# Supplementary Note: Side-Chain Preferences at a Helical Site on a Moss Cyanovirin-N Domain-Containing Protein

## The loop aspartate and its surroundings

The most distinctive residue of this site is an aspartate on a loop, an acidic group with hydrophobic neighbors. It belongs to the cyanovirin-N domain-containing protein of the moss *Ceratodon purpureus*, the target here. The binder is a 94-residue helical minibinder. Every structure and every binding effect described below comes from computation, not from experiment, and whether any of these designs really binds is unknown.

Target sequence: MAHQSSAHAAYTAATVLCTFALLFSFAKADCGGFALTCDGISVSAQGGLSCICGNGQGGFNRASLNLNSYIGNTNGNLVDGAGFASSCSNIRWYQLGTANQGVAAECKKIDGSVGSTTLYNVQRRVVNSSGNLVFNNCRRRSLLEAVDAGAVAGRKMLSM

Starting binder sequence: NNEKKKRKLLEELFDFLYKAFYPEILSLYKEISKNSKNKELAKSIFKDFKDDAKNRKKAMEEAKSIEDMIENILFFVVKSLSLIGMLKYLKKKQ

Computed backbone of the complex, before any changes:
Amino acid sequence: MAHQSSAHAAYTAATVLCTFALLFSFAKADCGGFALTCDGISVSAQGGLSCICGNGQGGFNRASLNLNSYIGNTNGNLVDGAGFASSCSNIRWYQLGTANQGVAAECKKIDGSVGSTTLYNVQRRVVNSSGNLVFNNCRRRSLLEAVDAGAVAGRKMLSM
Amino acid sequence: NNEKKKRKLLEELFDFLYKAFYPEILSLYKEISKNSKNKELAKSIFKDFKDDAKNRKKAMEEAKSIEDMIENILFFVVKSLSLIGMLKYLKKKQ
Repeated sequence: MAHQSSAHAAYTAATVLCTFALLFSFAKADCGGFALTCDGISVSAQGGLSCICGNGQGGFNRASLNLNSYIGNTNGNLVDGAGFASSCSNIRWYQLGTANQGVAAECKKIDGSVGSTTLYNVQRRVVNSSGNLVFNNCRRRSLLEAVDAGAVAGRKMLSM
Repeated sequence: NNEKKKRKLLEELFDFLYKAFYPEILSLYKEISKNSKNKELAKSIFKDFKDDAKNRKKAMEEAKSIEDMIENILFFVVKSLSLIGMLKYLKKKQ
């Protein structure tokens, strides 16, 4: 009885907090964040990112993105660019927390030797757009976009 | 002092939410694990929930401001509800 009452109260609080989190997130200058609403993340030897993502409508979608189109190798370091998979080995997903996760690999340097482990934070660059993965589609969000999103969320809460 | 009281309340709020989410996630994970089709994905989701909770709690203990503590609670809630939703989706698809 007390446990059930506490669980109901917690989920009520969670619903309110989730609404604030969405409004709060729109106010921050953040260009990625897919791993907040996606899980089951893997990356292939060819740089293919795969996961299951929420679609914003209560459903989920198996999503993929070819990171080889967006990540390159400059002298043994993973950087913005393209083509990293052809000159990097041991391509794998690293996770040091929700906000710090992405590709780890060992990549060829200009001198032909293989560099030490290099990391690329994919969480900061990939967004879940309605169940689809999009690489760095965001710029610094404008105040207008944040206000519009807050207004829509507010009207939706009031209509419930 | 006032900040010390606020930090204590926020840590209690986090623990309250964790204690509510954990049994539901565990129950969903166990039910999905009866079917091998999605067992490994459900295991990964359960691990991600536990890891996020651990990382958020540590970040709150080390936070320099009340605003940082609140941010960790908000993102923990968003992530936790997303993981619960994923597990419910996987259960429905079995």

The aspartate is D39 of the target. Around it lie target L36, I52 and F60, with T98 on a nearby loop. Further along, target helices offer small and hydrophobic residues, among them A10, Y11, A14 and L17.

In the starting model, three binder helices share the work. Helix 1 places F16, L17 and F21 against the target's A9, A10, Y11 and A14. Helix 2 brings I45 and D48 to target D39, and D52 hydrogen-bonds to target T98. Helix 3 contributes the most: L74 meets target L17 and A21, K79 forms a salt bridge with target D39, and M86 covers target C38, D39, I52 and F60.

Each trial mutates the template, meaning the best design so far. A superior variant becomes the next template; otherwise the template stays.

## D39 and the helix 1 face

Trial 1 makes the mutation I45→R in helix 2. It is inferior by the score, and by a wide margin, so the template stays. In the template, I45 packs against target D39. The variant has no reliable modelled placement, so no new contacts can be read. Arginine could in principle attract the aspartate, but that charge pairing apparently does not make up for the lost hydrophobic side chain.

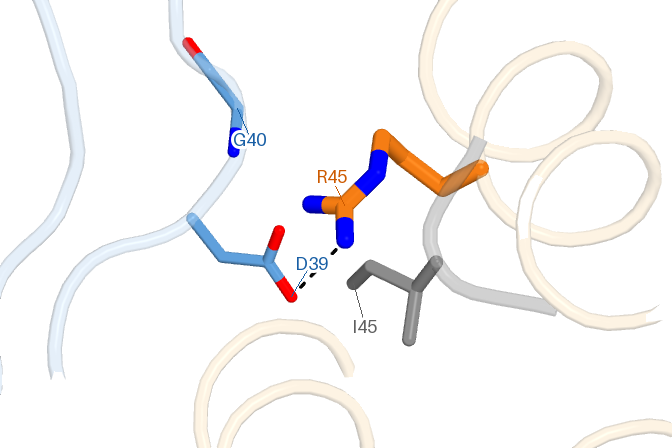
Binder I45→R near target D39 and G40, with the old side chain in gray, the new one in orange and the target residues in blue. Here and below, any dashes link polar atoms that lie close in one sampled model; the text follows the consensus of the predictions, so the two can differ.

Trial 2 combines F21→Y in helix 1 with R56→K in helix 2. The pair is predicted to bind far more weakly, and the template is kept. F21 sits on target Y11 and A14, while R56 only grazes target T98. The variant's pose is too uncertain to compare. Tyrosine adds a polar hydroxyl to a mostly hydrophobic contact, which may hurt, but this trial cannot separate the two mutations.

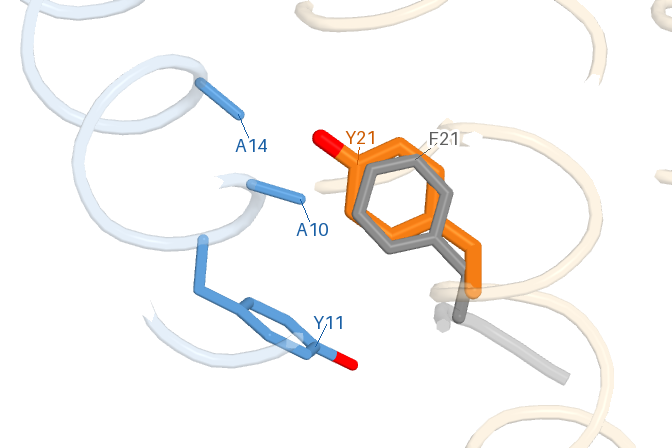
Binder F21→Y near target A10, Y11 and A14.

Trial 3 tests A20→M in helix 1. It is computed to be unfavorable, a plain loss rather than an extreme one, and is not carried forward. A20 lies lightly against target A10 and Y11. The model gives no trustworthy position for M20. The likely problem is size: methionine is much bulkier than alanine where the helices already sit close.

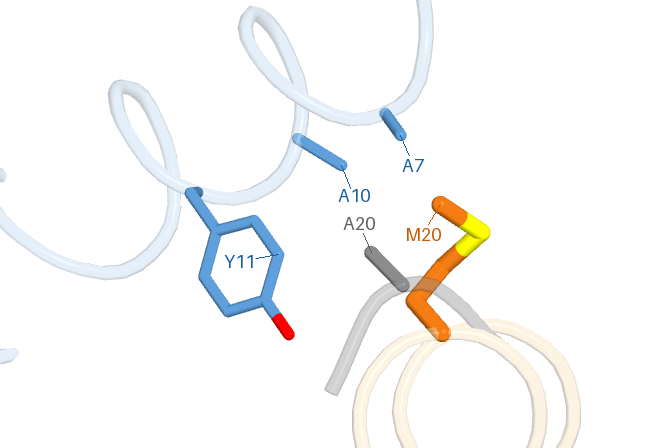
Binder A20→M near target A7, A10 and Y11.

Trial 4 replaces a helix 1 proline, P23→I. The variant is far inferior by the score, and the template is unchanged. P23 has no lasting contact with the target in the template, and I23 cannot be placed with confidence. The contacts therefore do not explain the loss. Proline restricts the backbone in a way isoleucine does not, so the effect may arise within the binder itself.

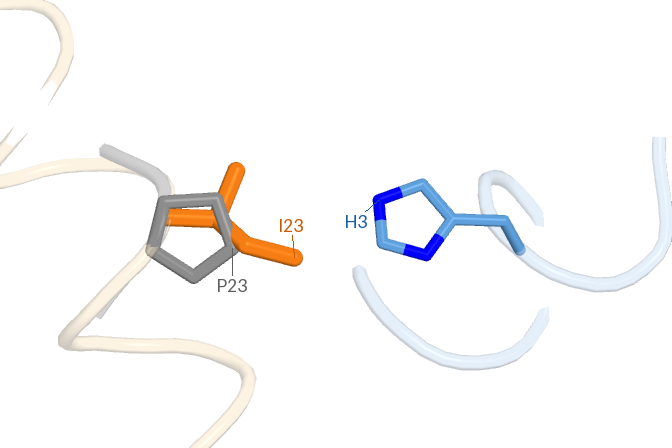
Binder P23→I near target H3, with the variant laid onto the earlier design's pose.

## The T98 edge and the I52–F60 patch

Trial 5 makes R56→K alone. It is predicted to bind much more weakly, and the template stays. R56 touches target T98 only slightly, and the variant again lacks a dependable pose. Lysine keeps the positive charge, so charge alone does not seem to be what matters here. So slight a contact hardly accounts for so large a loss. The result also shows that R56→K is damaging without F21→Y, whose own effect remains unresolved.

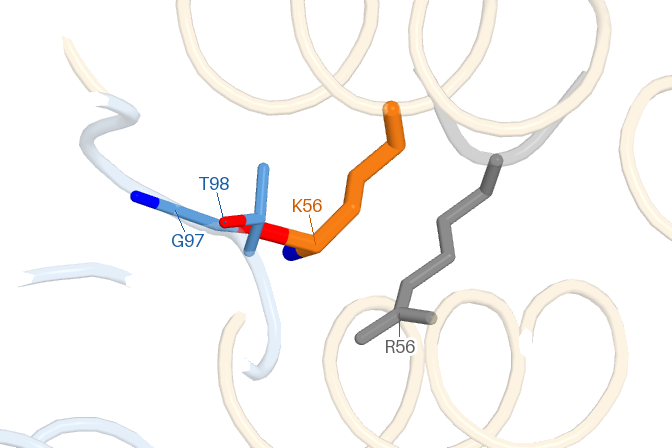
Binder R56→K near target G97 and T98.

Trial 6 turns to helix 3 with M86→K. This mutation is computed to be strongly unfavorable and is dropped. M86 spans target C38, D39, I52 and F60, and the model does not settle on a place for K86. Lysine might attract D39, but its charge is a poor match for I52 and F60, a probable reason for the loss.

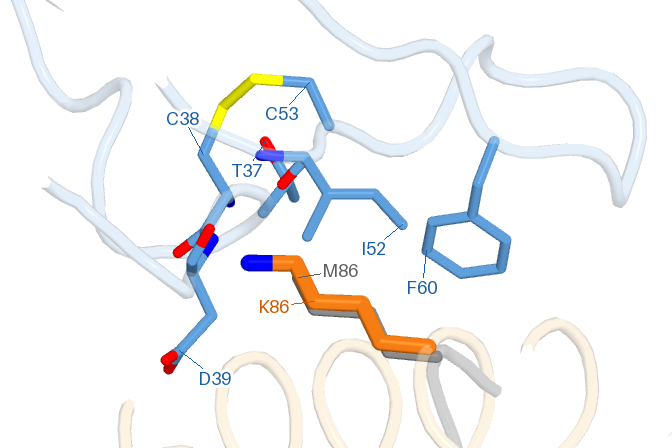
Binder M86→K near target T37, C38, D39, I52, C53 and F60, with the variant laid onto the earlier design's pose.

Trial 7 pairs F21→V in helix 1 with Y89→F in helix 3. Together they are inferior by the score, by a clear but not extreme margin, and the template remains. F21 packs against target Y11 and A14, and Y89 against target F60. Neither new side chain has a reliable modelled position. Valine is smaller than phenylalanine and lacks its ring, which could weaken the helix 1 contact, though the share of each mutation is unknown.

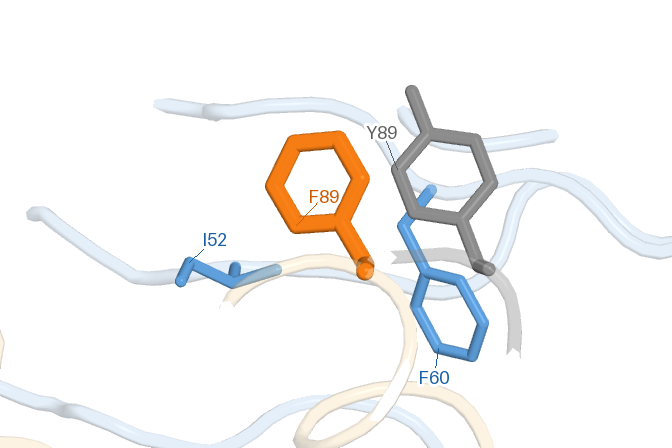
Binder Y89→F near target I52 and F60.

## The helix 2 edge and the L36 patch

Trial 8 joins L9→E in helix 1 with N55→D in helix 2. The pair is superior by the score and becomes the new template. Position 9 has no steady target contact before or after. Position 55 goes from grazing target G97 to grazing L96, G97 and T98. These changes are too faint to explain the gain. Glutamate may suit a position away from the target better than leucine does, but the credit cannot be divided.

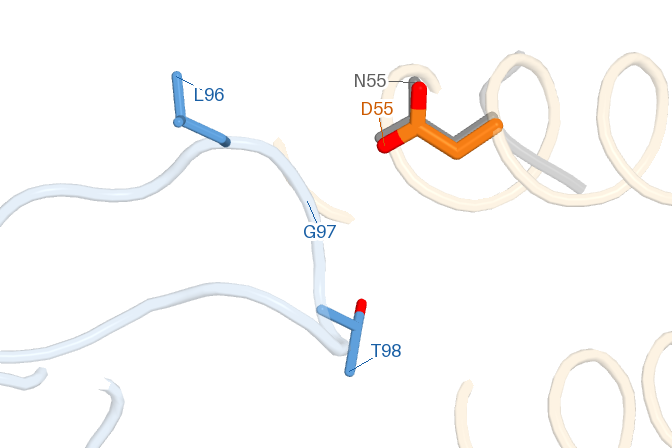
Binder N55→D near target L96, G97 and T98.

Trial 9 makes two helix 3 mutations, F75→L and G85→F. The combination is predicted to bind more weakly, and the template is retained. F75 packs on target L36 and L143; L75 keeps only L36. Position 85 brushes target F60 in both cases. Elsewhere, binder L17 loses target A10, while binder F21 and L81 lose target Y11. Leucine's smaller, non-aromatic side chain may cover less of the L36–L143 patch, but G85→F could also contribute.

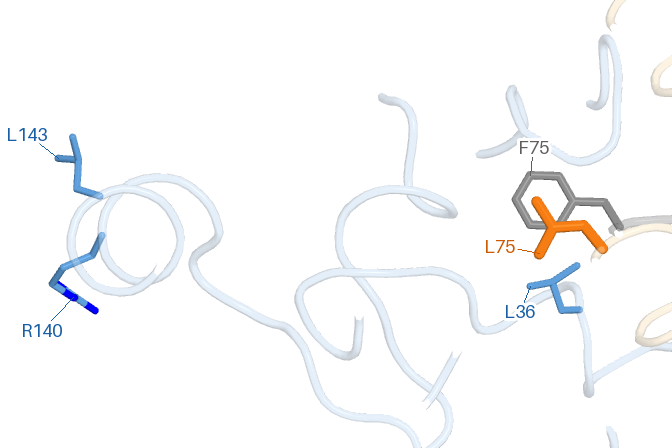
Binder F75→L near target L36, R140 and L143.

Trial 10 returns to helix 2 with R56→F. It is computed to be highly unfavorable and is rejected. R56 now lies lightly against both target L36 and T98, whereas F56 has no dependable placement. An aromatic ring might have been expected to suit L36, yet it fares no better than lysine did. The cause is not visible in the contacts.

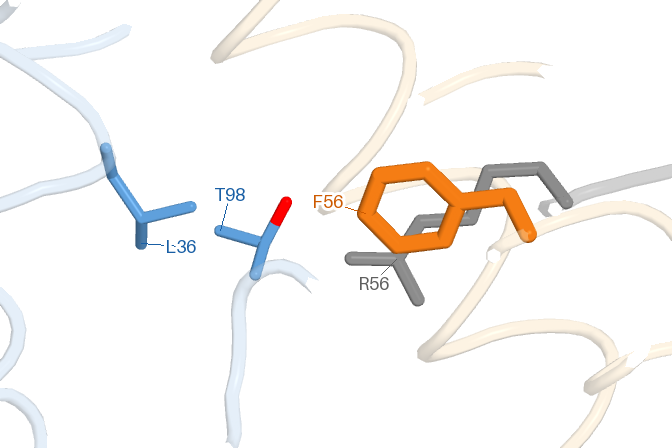
Binder R56→F near target L36 and T98.

## Helix 3 against I52 and F60

Trial 11 repeats M86→K on the current template. Once more the variant is far inferior by the score, and the template holds. M86 still covers target C38, D39, I52 and F60, and K86 still cannot be positioned reliably. The same mismatch between a charged side chain and a hydrophobic patch is the simplest reading.

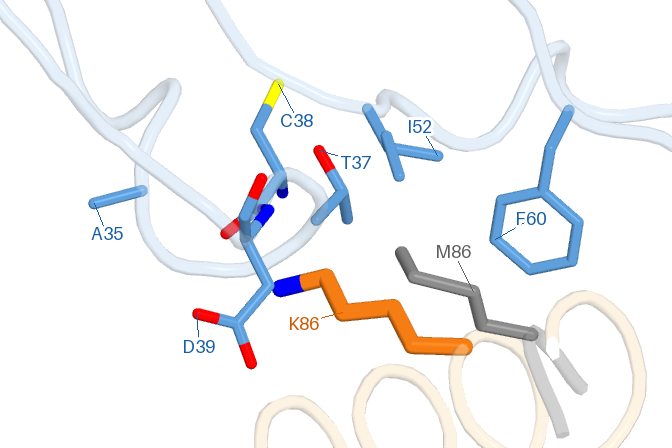
Binder M86→K near target A35, T37, C38, D39, I52 and F60.

Trial 12 makes M86→L. It is predicted to bind more tightly and becomes the template. Leucine keeps the packing on target I52 and F60 but gives up the contacts with C38 and D39. The gain therefore does not come from touching more residues; a compact hydrophobic side chain may simply suit this patch better.

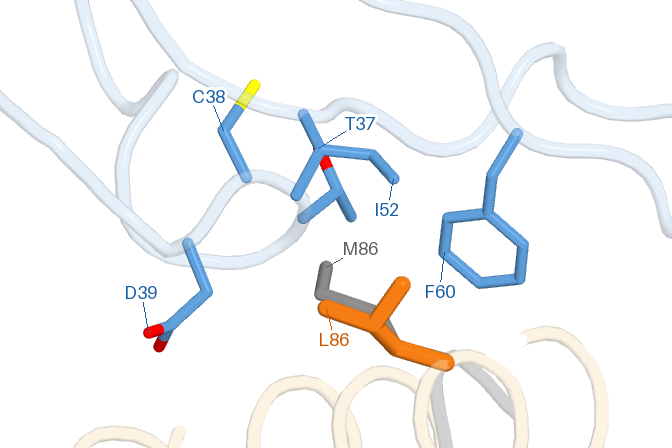
Binder M86→L near target T37, C38, D39, I52 and F60.

Trial 13 combines I45→R in helix 2 with L81→I in helix 3. The pair is computed to be very unfavorable, and the template stays. I45 packs on target D39, and L81 on target Y11, A14 and C18; the variant's pose is unreliable. I45→R was just as poor alone on the original template, so it may account for the loss, and L81→I cannot be judged.

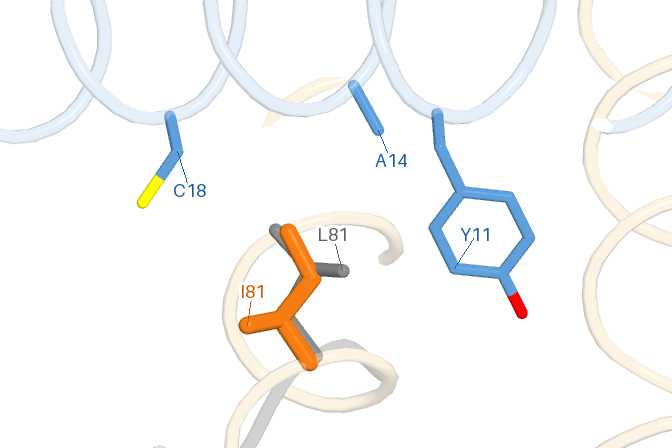
Binder L81→I near target Y11, A14 and C18, with the variant laid onto the earlier design's pose.

Trial 14 shortens the side chain with L86→V. The result is far inferior by the score and is not adopted. V86 still reaches target I52 and F60, and binder I84 and L90 gain contacts with target M157 and I52. However, D48 loses its hydrogen bond to target Q95, and L81 loses target A14. Valine's smaller size may leave the patch less well filled.

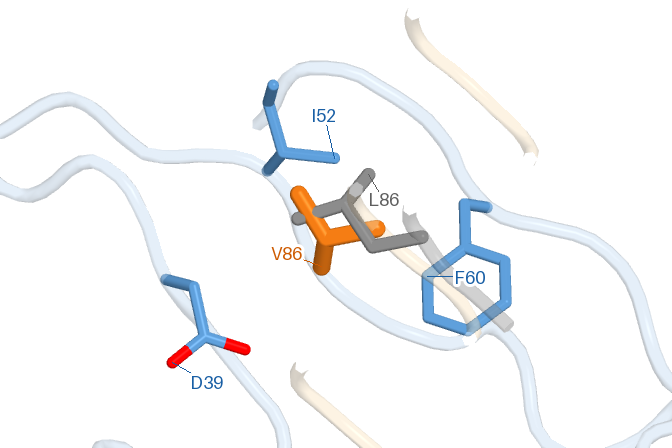
Binder L86→V near target D39, I52 and F60.

## D39 and the far ends of the interface

Trial 15 makes L83→Q in helix 3. It is superior by the score and becomes the template. L83 packs on target D39, and Q83 touches it only lightly. A polar side chain is probably a better neighbor for an acidic group than leucine. Other contacts move too: binder E67 and I70 now pack on target F26, and I73 on target L17, while F21 loses target A14 and V77 loses target L17 and C18.

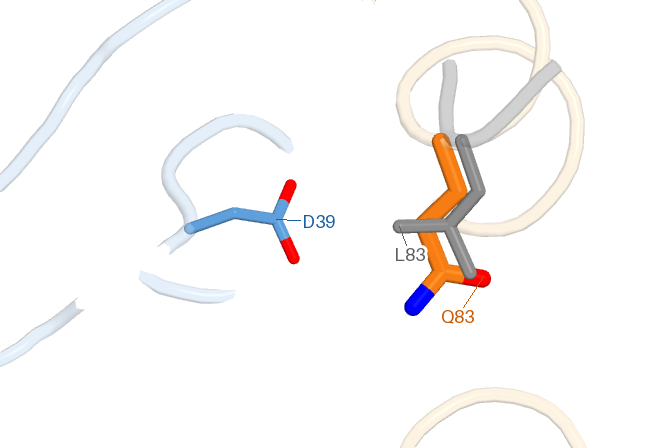
Binder L83→Q near target D39.

Trial 16 neutralizes a helix 2 acid with D48→N. It is predicted to bind about as well as the template, which is therefore kept. D48 sits near the like-charged D39 of the target and hydrogen-bonds to target Q95. N48 hydrogen-bonds to both. Binder K79 also regains its salt bridge with D39 but loses its packing on target T98. Relieving the repulsion looks sensible, yet no net predicted gain follows, and the contacts do not say why.

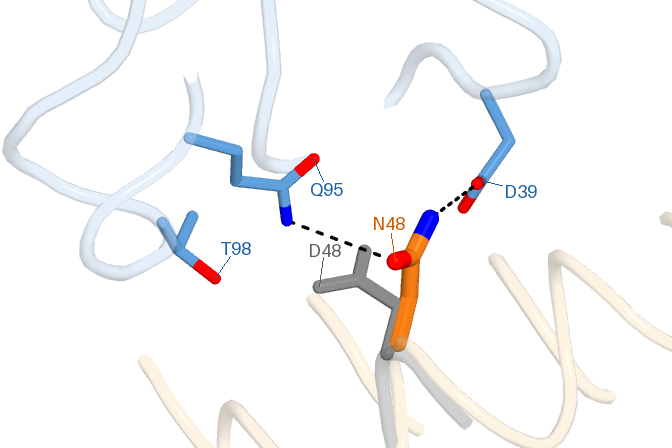
Binder D48→N near target D39, Q95 and T98.

Trial 17 enlarges the helix 3 side chain with L86→F. It is computed to be strongly unfavorable and is discarded. F86 touches the same target residues as L86, namely D39, I52 and F60, but the whole pose shifts. Contacts from binder E67 and I70 to target F26, and from I73 to target L17, disappear. The bulkier ring probably does not fit without moving the binder.

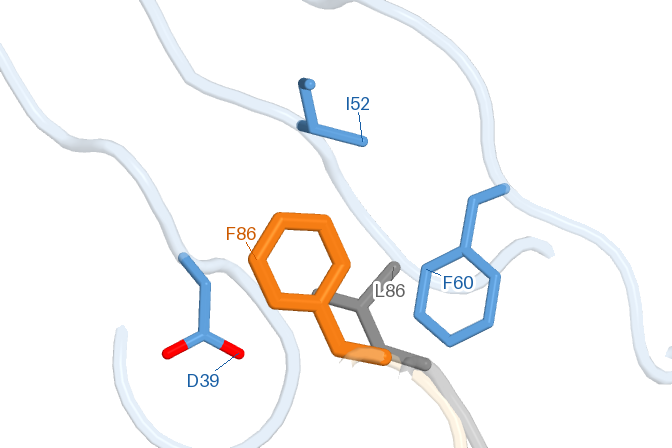
Binder L86→F near target D39, I52 and F60.

Trial 18 trims helix 1 with L17→V. The variant is inferior by the score, a plain loss, and the template stands. Binder L17 packs on target A10, but V17 has no lasting target contact, probably because it is shorter. K79 gains a salt bridge with target D39, while D48 loses Q95, and E67 and I70 lose F26.

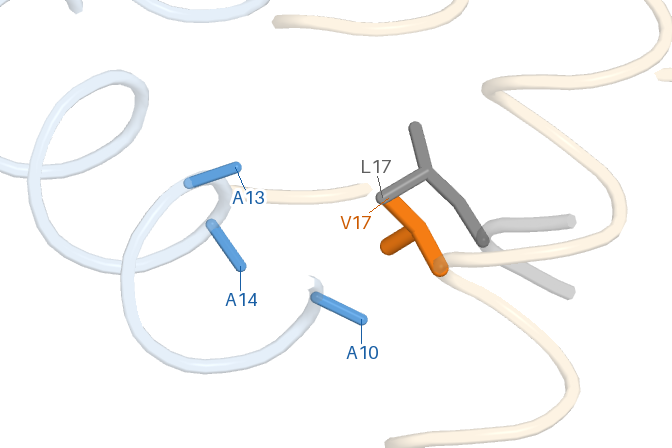
Binder L17→V near target A10, A13 and A14.

## The final interface

The best design overall is the template from trial 15, carrying L9→E, N55→D, M86→L and L83→Q. It is predicted to bind far more tightly than the starting design.

Final binder sequence: NNEKKKRKELEELFDFLYKAFYPEILSLYKEISKNSKNKELAKSIFKDFKDDAKDRKKAMEEAKSIEDMIENILFFVVKSLSQIGLLKYLKKKQ

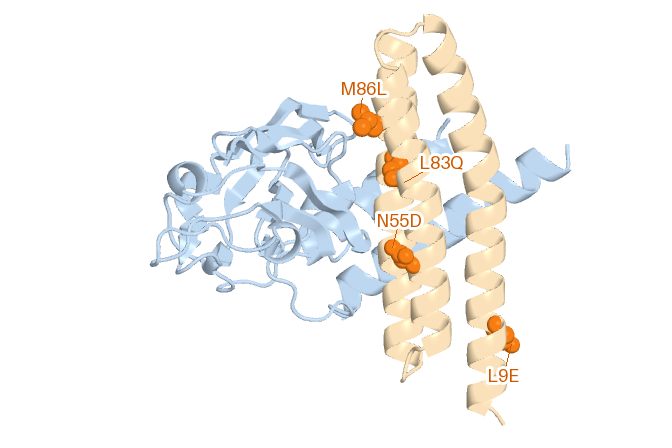
The whole final complex, with the target in pale blue, the binder in pale orange and the side chains that differ from the start shown as orange spheres.

## What this target wants from a binder

The predictions favor a hydrophobic core with polar groups placed selectively around D39. Position 86, facing target I52 and F60, is the most thoroughly tested: leucine is preferred over methionine, while lysine, valine and phenylalanine all score far worse. Hydrophobic character is needed there, but so is the right size.

Near target D39, the predictions favor isoleucine at position 45 over arginine, and glutamine at position 83 over leucine. Opposite charge is thus no guarantee of a gain, and each position around the aspartate needs its own test. At position 48, aspartate and asparagine are predicted to be nearly equivalent.

On helix 1, leucine at position 17 is favored over valine against target A10, and alanine at position 20 over the bulkier methionine. Proline at position 23 and arginine at position 56 are also best kept, though their contacts do not explain why.

Some lessons stay open. L9→E and N55→D help as a pair. The losses involving F21, L81, F75, G85 and Y89 all come from combined mutations, so keeping the original residues there is the cautious choice, not a proven need. Overall, the predictions advise against putting charge on the I52–F60 patch, adding bulk where helices sit close, or trimming side chains that fill a hydrophobic contact.